Designing a minibinder for Clp protease

Target, Clp protease from Actinomadura: MGRTYVDSVLVRAAEEARGRGARLTEAEHLLLALAAEAEGDAPDLLSPAGLDRRAVERALAREFEDGLAAAGVSVADRELLEPRGSARNPSDMGESGRRVLEVAMTLARKRDLGPAHILLGLLELKVGTVPRAFALAGVDVDDLKARTLAVLDERGKTD

Starting binder: SSAKKAQQDLLIALQMILKYFPKKQKKKQVKKMKKKAKKELKKVKKAGDKTAVKRLKKILKLLNKFNPKMSESELEALETEVDQFQVEVA

Predicted structure:
Amino acid sequence: MGRTYVDSVLVRAAEEARGRGARLTEAEHLLLALAAEAEGDAPDLLSPAGLDRRAVERALAREFEDGLAAAGVSVADRELLEPRGSARNPSDMGESGRRVLEVAMTLARKRDLGPAHILLGLLELKVGTVPRAFALAGVDVDDLKARTLAVLDERGKTD
Amino acid sequence: SSAKKAQQDLLIALQMILKYFPKKQKKKQVKKMKKKAKKELKKVKKAGDKTAVKRLKKILKLLNKFNPKMSESELEALETEVDQFQVEVA
Repeated sequence: MGRTYVDSVLVRAAEEARGRGARLTEAEHLLLALAAEAEGDAPDLLSPAGLDRRAVERALAREFEDGLAAAGVSVADRELLEPRGSARNPSDMGESGRRVLEVAMTLARKRDLGPAHILLGLLELKVGTVPRAFALAGVDVDDLKARTLAVLDERGKTD
Repeated sequence: SSAKKAQQDLLIALQMILKYFPKKQKKKQVKKMKKKAKKELKKVKKAGDKTAVKRLKKILKLLNKFNPKMSESELEALETEVDQFQVEVA
């Protein structure tokens, strides 16, 4: 009902966060939402990098386990490996999610943001779950960033 | 460096425990992390690594803020504080 792309992707990211038991919508939930899109710039950019939703989920799961193992925290209880969804979708953005949107909004107004703007915001993150997941998935971040910028430049010419 | 990496790993683990673990498991894991962080603090004090000492003291402060009876909003505030410090350490 008059919903922008950003509103739509935030709803989908909040659903991803809820399903994973998160209290806040974070950058990884935005990535999952983008990777789940059936058509458009997100799959066009992500698919050649090997990043469909399942691949992103596997990278995030590995990042989670590797981070805990590196810190010496054992995950001995299988209960910890199952999703602990909340009764409601998280309404607030976490720090990493806000940072992604801040980067995207330097490129265009909120109403004009599309998947390539969000993806560029994700690719500009220096720390956190998403950069570590990209590394674990073997993603060439510089190449994906260049391809994302090329898409944004091409769309600016047709606007 | 090895010390910075270990401290970053502790912050990553705390972030994940706070965001995703059930309440009973949060309590257990935070207790284990306090023990590990205190052991690491002794090590970096003996090594004279003042930056690592400051980082570990902050990590312990964050761990000590956790209370298993915290409200949802108190937990979210702590999660945000951990995320912010993770950025500062990077």

All structures here are computed, and the binding effects estimated from them have not been tested by experiment.

1. The starting binder is our first template, the design against which a variant is compared. D83E lengthens Asp83 on its fourth helix, which lies near the similarly charged target Glu26. Predicted binding is essentially unchanged, and the template stays. Glu83 rests against target Glu95, so the replacement probably just trades one acidic neighbor for another.

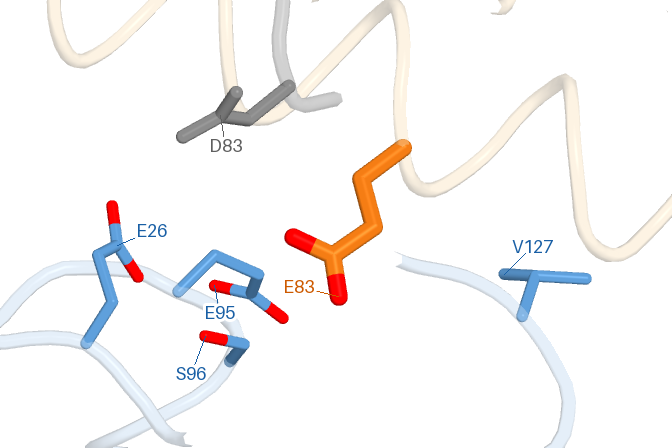
D83E with target Glu26, Glu95, Ser96 and Val127; close-ups show the old side chain in gray, the new one in orange and target residues in blue. Dashes in these pictures mark polar contacts in a single prediction; only those that persist from model to model count as bonds in the text.

2. K24H replaces Lys24 on the binder's second helix, which has no lasting contact with the target. The variant is predicted to bind about as well as the template and is not kept. His24 is equally uninvolved, and although binder Lys26 is no longer near the positive target Arg23, that relief seems to matter little.

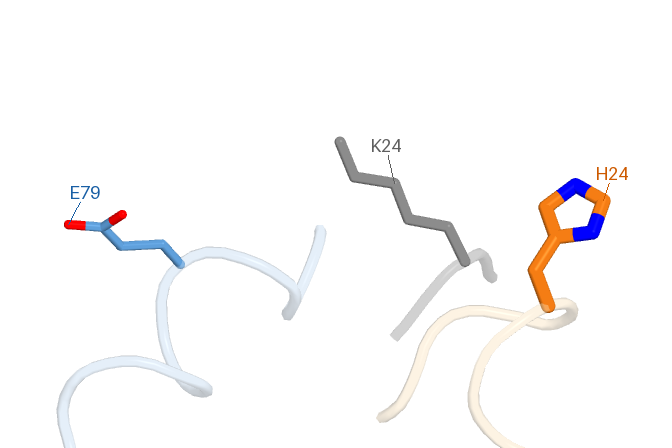
K24H, shown with target Glu79.

3. On the binder's first helix, Asp9 lies against target Ala70, and D9Q makes it longer and neutral. No real change in binding is predicted, so Asp9 remains. Gln9 only grazes Ala70, suggesting that this contact contributes little.

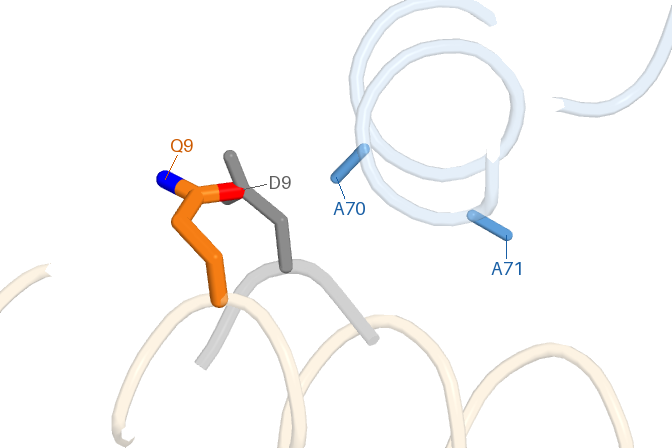
D9Q with target Ala70 and Ala71.

4. T80Y puts an aromatic ring on the fourth helix, where Thr80 brushes target Glu95 and Arg98. Predicted binding holds level, and the template is retained. Tyr80 makes fuller contact with Glu95, but a ring against this charged side chain alone probably buries little nonpolar surface.

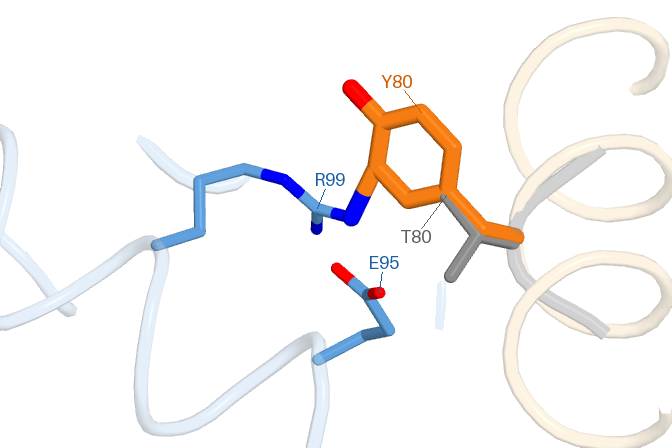
T80Y with target Glu95 and Arg99, the old binder superimposed on the new pose.

5. L10A and A13E change the first helix together. Leu10 has no consistent target partner, while Ala13 lightly touches target Gly67 and Ala71. The pair is predicted to weaken binding and is dropped. The variant cannot be placed reliably on the target, so its contacts are unknown. Glutamate may fit poorly against that uncharged surface, or losing leucine may loosen the binder's fold; the effects cannot be separated.

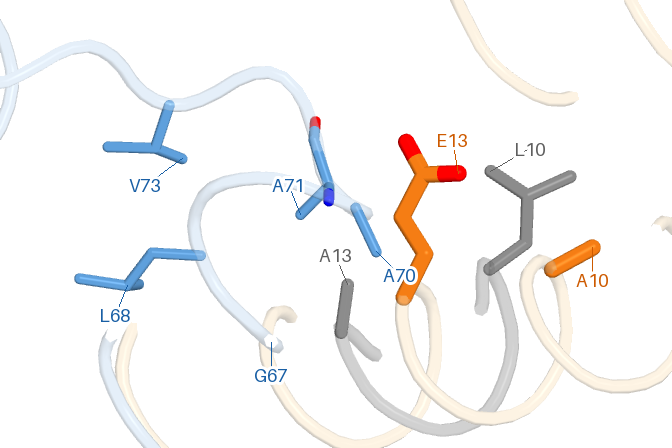
A13E and L10A with target Gly67, Leu68, Ala70, Ala71 and Val73.

6. This variant combines M16R and A90Y. Met16, on the first helix, sits against target Glu63, Phe64 and Leu68, and the binder's terminal Ala90 meets target Val127. Together the replacements are predicted to strengthen binding, and both enter the template. Arg16 still contacts Phe64 and Leu68, forms a salt bridge with Glu63, and hydrogen-bonds to the Glu63 backbone and to target Thr129. Tyr90 stays against Val127. Elsewhere, binder Asp9 gains a salt bridge to target Arg132, binder Ile12 and Pro22 reach target Gly128 and Glu82 respectively, and binder Lys26 is no longer close to target Arg23. The added contacts plausibly explain the gain, but neither replacement can be credited alone.

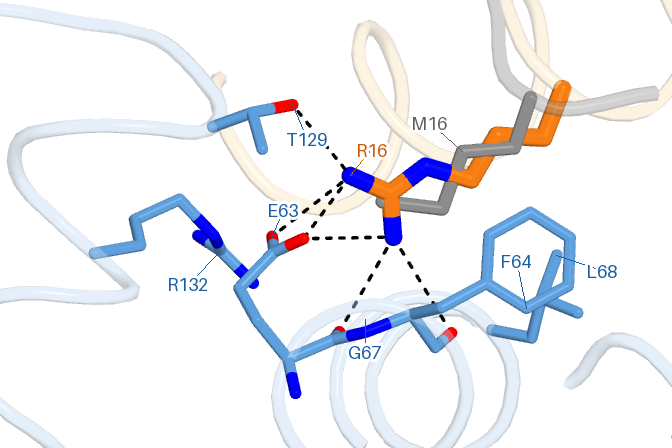
M16R with target Glu63, Phe64, Gly67, Leu68, Thr129 and Arg132.

7. A13L enlarges binder Ala13, which now skims target Gly67, Leu68, Ala71 and Val73. Binding is predicted to weaken, so alanine stays. No dependable bound structure emerges. Since leucine would suit these nonpolar neighbors chemically, size is the likely problem, and crowding could also have affected Glu13 in variant 5.

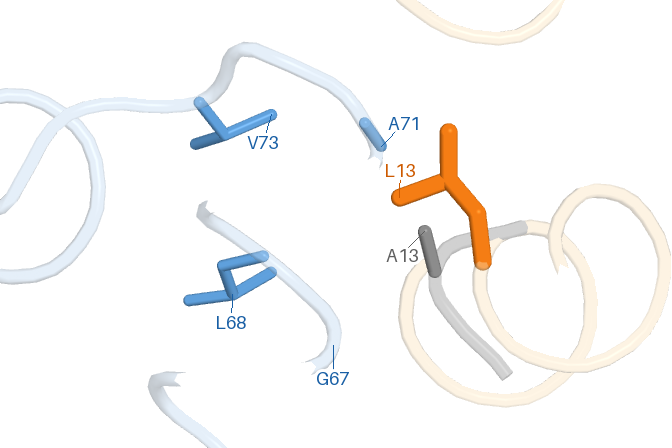
A13L with target Gly67, Leu68, Ala71 and Val73.

8. Val87, on the binder's fourth helix, makes only glancing contact with target Glu95. Its replacement, V87F, is predicted to strengthen binding and is carried forward. Phe87 lies against target Glu95, Ser96, Arg99 and Val127. The ring apparently covers a surface that valine cannot reach, including the carbon-rich stems of charged side chains.

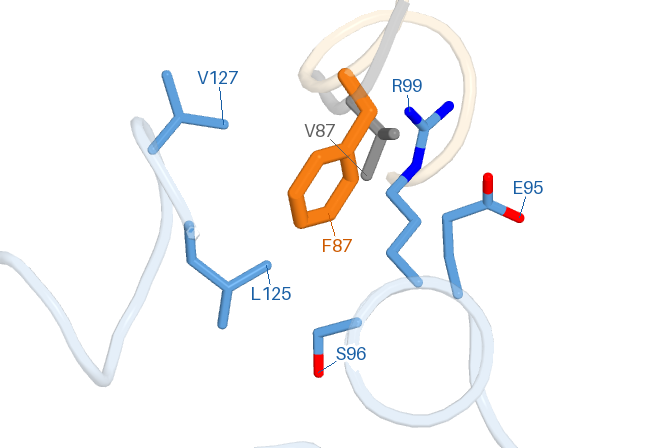
V87F with target Glu95, Ser96, Arg99, Leu125 and Val127.

9. K36A trims Lys36 on the second helix, which in this template donates a hydrogen bond to the backbone of target Ala70. The predicted effect is neutral, and Lys36 is retained. Ala36 has no persistent contact, and a hydrogen bond from the backbone of binder Leu18 to target Arg84 also disappears. Such bonds may be worth little when water can substitute for them.

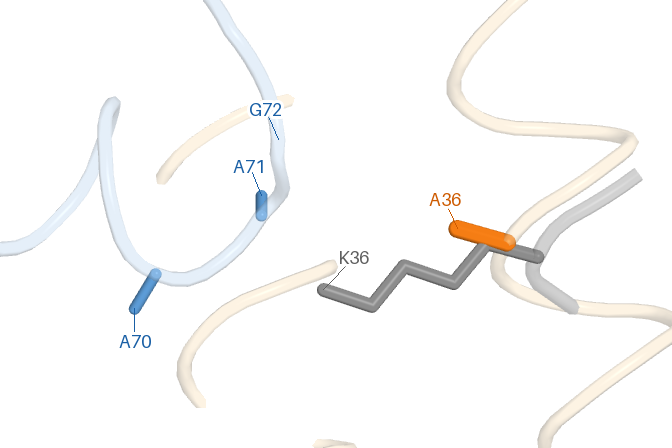
K36A with target Ala70, Ala71 and Gly72.

10. E76K reverses a charge on the fourth helix, where Glu76 leans on target Arg23 and forms a salt bridge with it. The reversal is predicted to strengthen binding, giving a new template. Lys76 lies along target Arg23 and Leu24 and pairs with target Asp92. The binder also shifts: its Leu18 backbone hydrogen-bonds to Arg23, its Glu72 settles against that arginine, and its Lys26 brings a like charge nearby. Meanwhile, binder Asp9, Leu18 and Pro22 lose their respective links to target Arg132, Arg84 and Glu82. The Asp92 salt bridge is a likely contributor, though the rearrangement may matter as much.

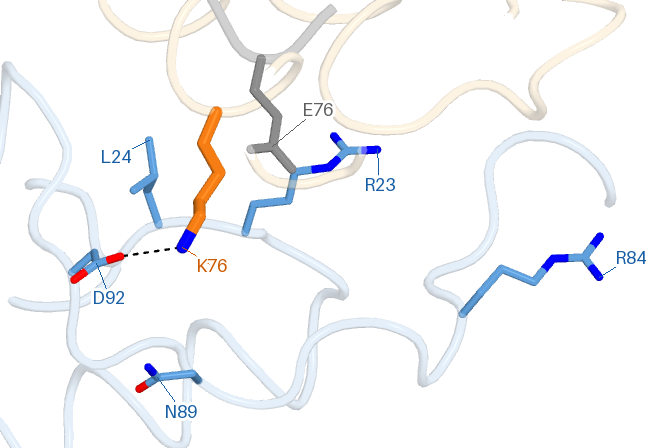
E76K with target Arg23, Leu24, Arg84, Asn89 and Asp92.

11. Q86E turns an amide into an acid farther along the same helix, where Gln86 contacts target Val127. Predicted binding strengthens, and the template takes on Glu86. It preserves the Val127 contact and adds a salt bridge to target Arg132. The benefit probably comes from supplying a complementary charge with almost no change in shape.

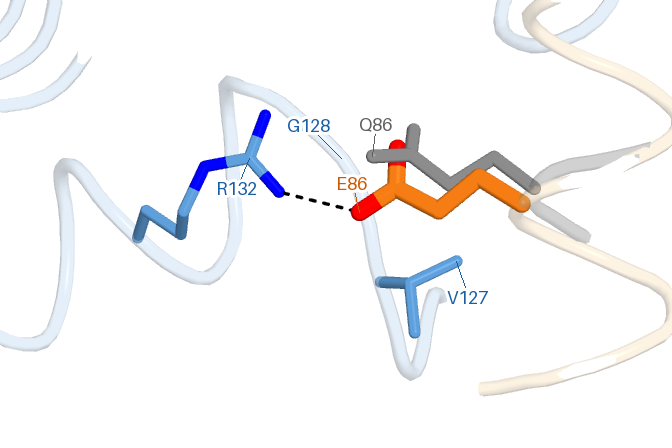
Q86E with target Val127, Gly128 and Arg132.

12. R16L revisits binder position 16. Arg16 pairs with target Glu63, hydrogen-bonds to target Thr129 and covers target Phe64 and Leu68, while lying near the positive target Arg132. Leucine is predicted to strengthen binding and is adopted. Leu16 nestles against target Phe64, Gly67 and Leu68. Binder Gln15 gains a hydrogen bond to Arg132 and binder Phe21 meets Phe64, while binder Tyr20 leaves target Ala22. A nonpolar fit and relief from charge repulsion seem to outweigh the lost polar bonds. Leucine is never compared directly with the original methionine.

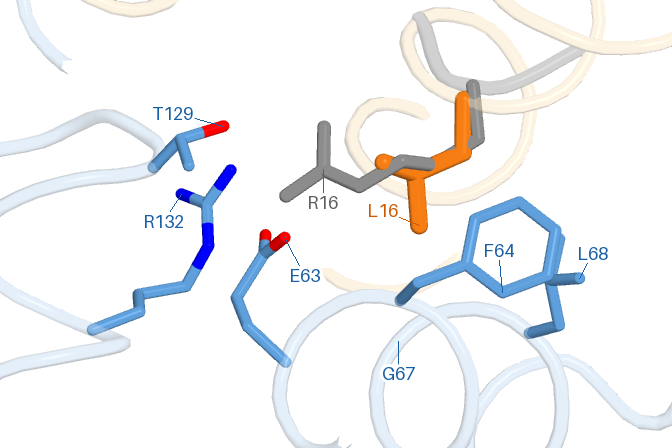
R16L with target Glu63, Phe64, Gly67, Leu68, Thr129 and Arg132.

13. On the first helix, K19S shortens Lys19, the salt-bridge partner of target Glu26. This replacement is predicted to weaken binding, so the template keeps lysine. Ser19 makes only faint contact with target Gly21, Arg23 and Arg88, and the contacts just gained by binder Gln15 and Phe21 vanish. The charge pair may therefore also hold neighboring residues in position.

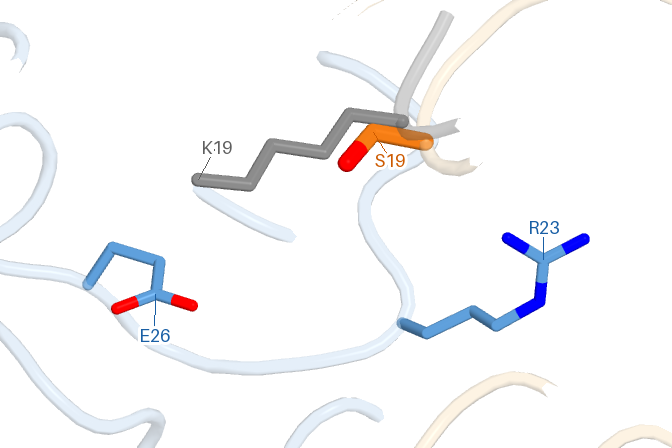
K19S with target Arg23 and Glu26.

14. Q15R places a positive charge on the first helix, where Gln15 hydrogen-bonds to target Arg132. Predicted binding is much the same, and Gln15 stays. Arg15 forms a salt bridge with target Glu28 and a hydrogen bond with target Thr129, but sits close to Arg132. Gains and losses appear to cancel.

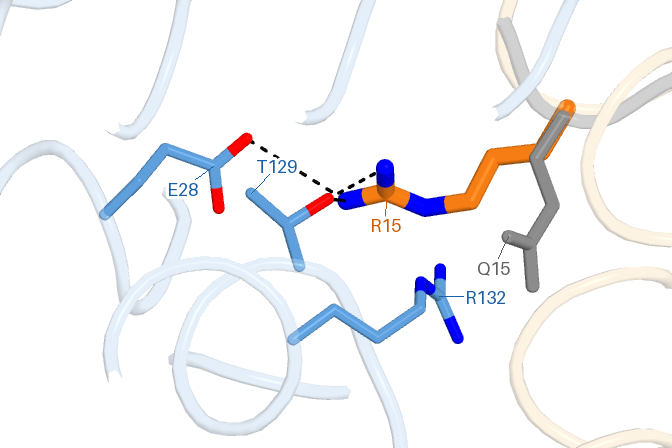
Q15R with target Glu28, Thr129 and Arg132.

15. A13H and E72Q are made together. Binder Ala13 lightly touches target Gly67, Leu68, Ala71 and Val73, while Glu72, on the binder's fourth helix, rests on target Arg23 in a salt bridge. The variant is predicted to weaken binding greatly and is discarded. Its placement is too uncertain to reveal contacts. Crowding at position 13 would agree with variants 5 and 7, but removing the charge of Glu72 may also contribute.

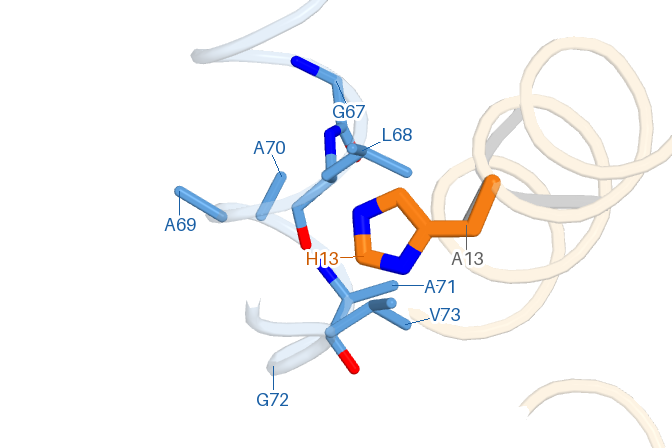
A13H with target Gly67, Leu68, Ala69, Ala70, Ala71, Gly72 and Val73, the variant superimposed on the template's pose.

The best design overall is variant 12, which differs from the start by M16L, E76K, Q86E, V87F and A90Y. It is predicted to bind far more strongly than the starting binder, and its interface is modeled with confidence.

Final binder: SSAKKAQQDLLIALQLILKYFPKKQKKKQVKKMKKKAKKELKKVKKAGDKTAVKRLKKILKLLNKFNPKMSESELKALETEVDQFEFEVY

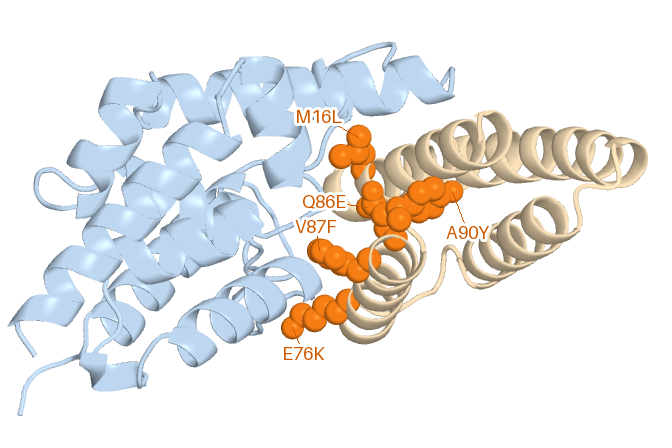
The whole final complex, with the target in pale blue, the binder in pale orange and side chains that differ from the start as orange spheres.

For this target, the predictions favor nonpolar side chains at two sites. Binder Leu16, Ile17, Tyr20, Phe21 and Pro22 cover the patch around target Phe64, Leu68, Val73 and Leu80, with leucine preferred to arginine at position 16. An aromatic ring at binder position 87 spans target Glu95, Ser96, Arg99, Leu125 and Val127. The value of binder Tyr90 is uncertain, since it is never tested alone.

Around these sites, the predictions favor matched charges: lysines at binder positions 19 and 76 for target Glu26 and Asp92, and glutamate at 86 for target Arg132. Binder Glu72 and Glu79 pair with target Arg23, though their individual worth is untested. The replacements tried at binder positions 9, 15, 24, 36, 80 and 83 make little predicted difference. The models argue against shortening binder Lys19 to serine, suggest caution with positive charge beside target Arg132, and favor keeping binder position 13 as small as alanine.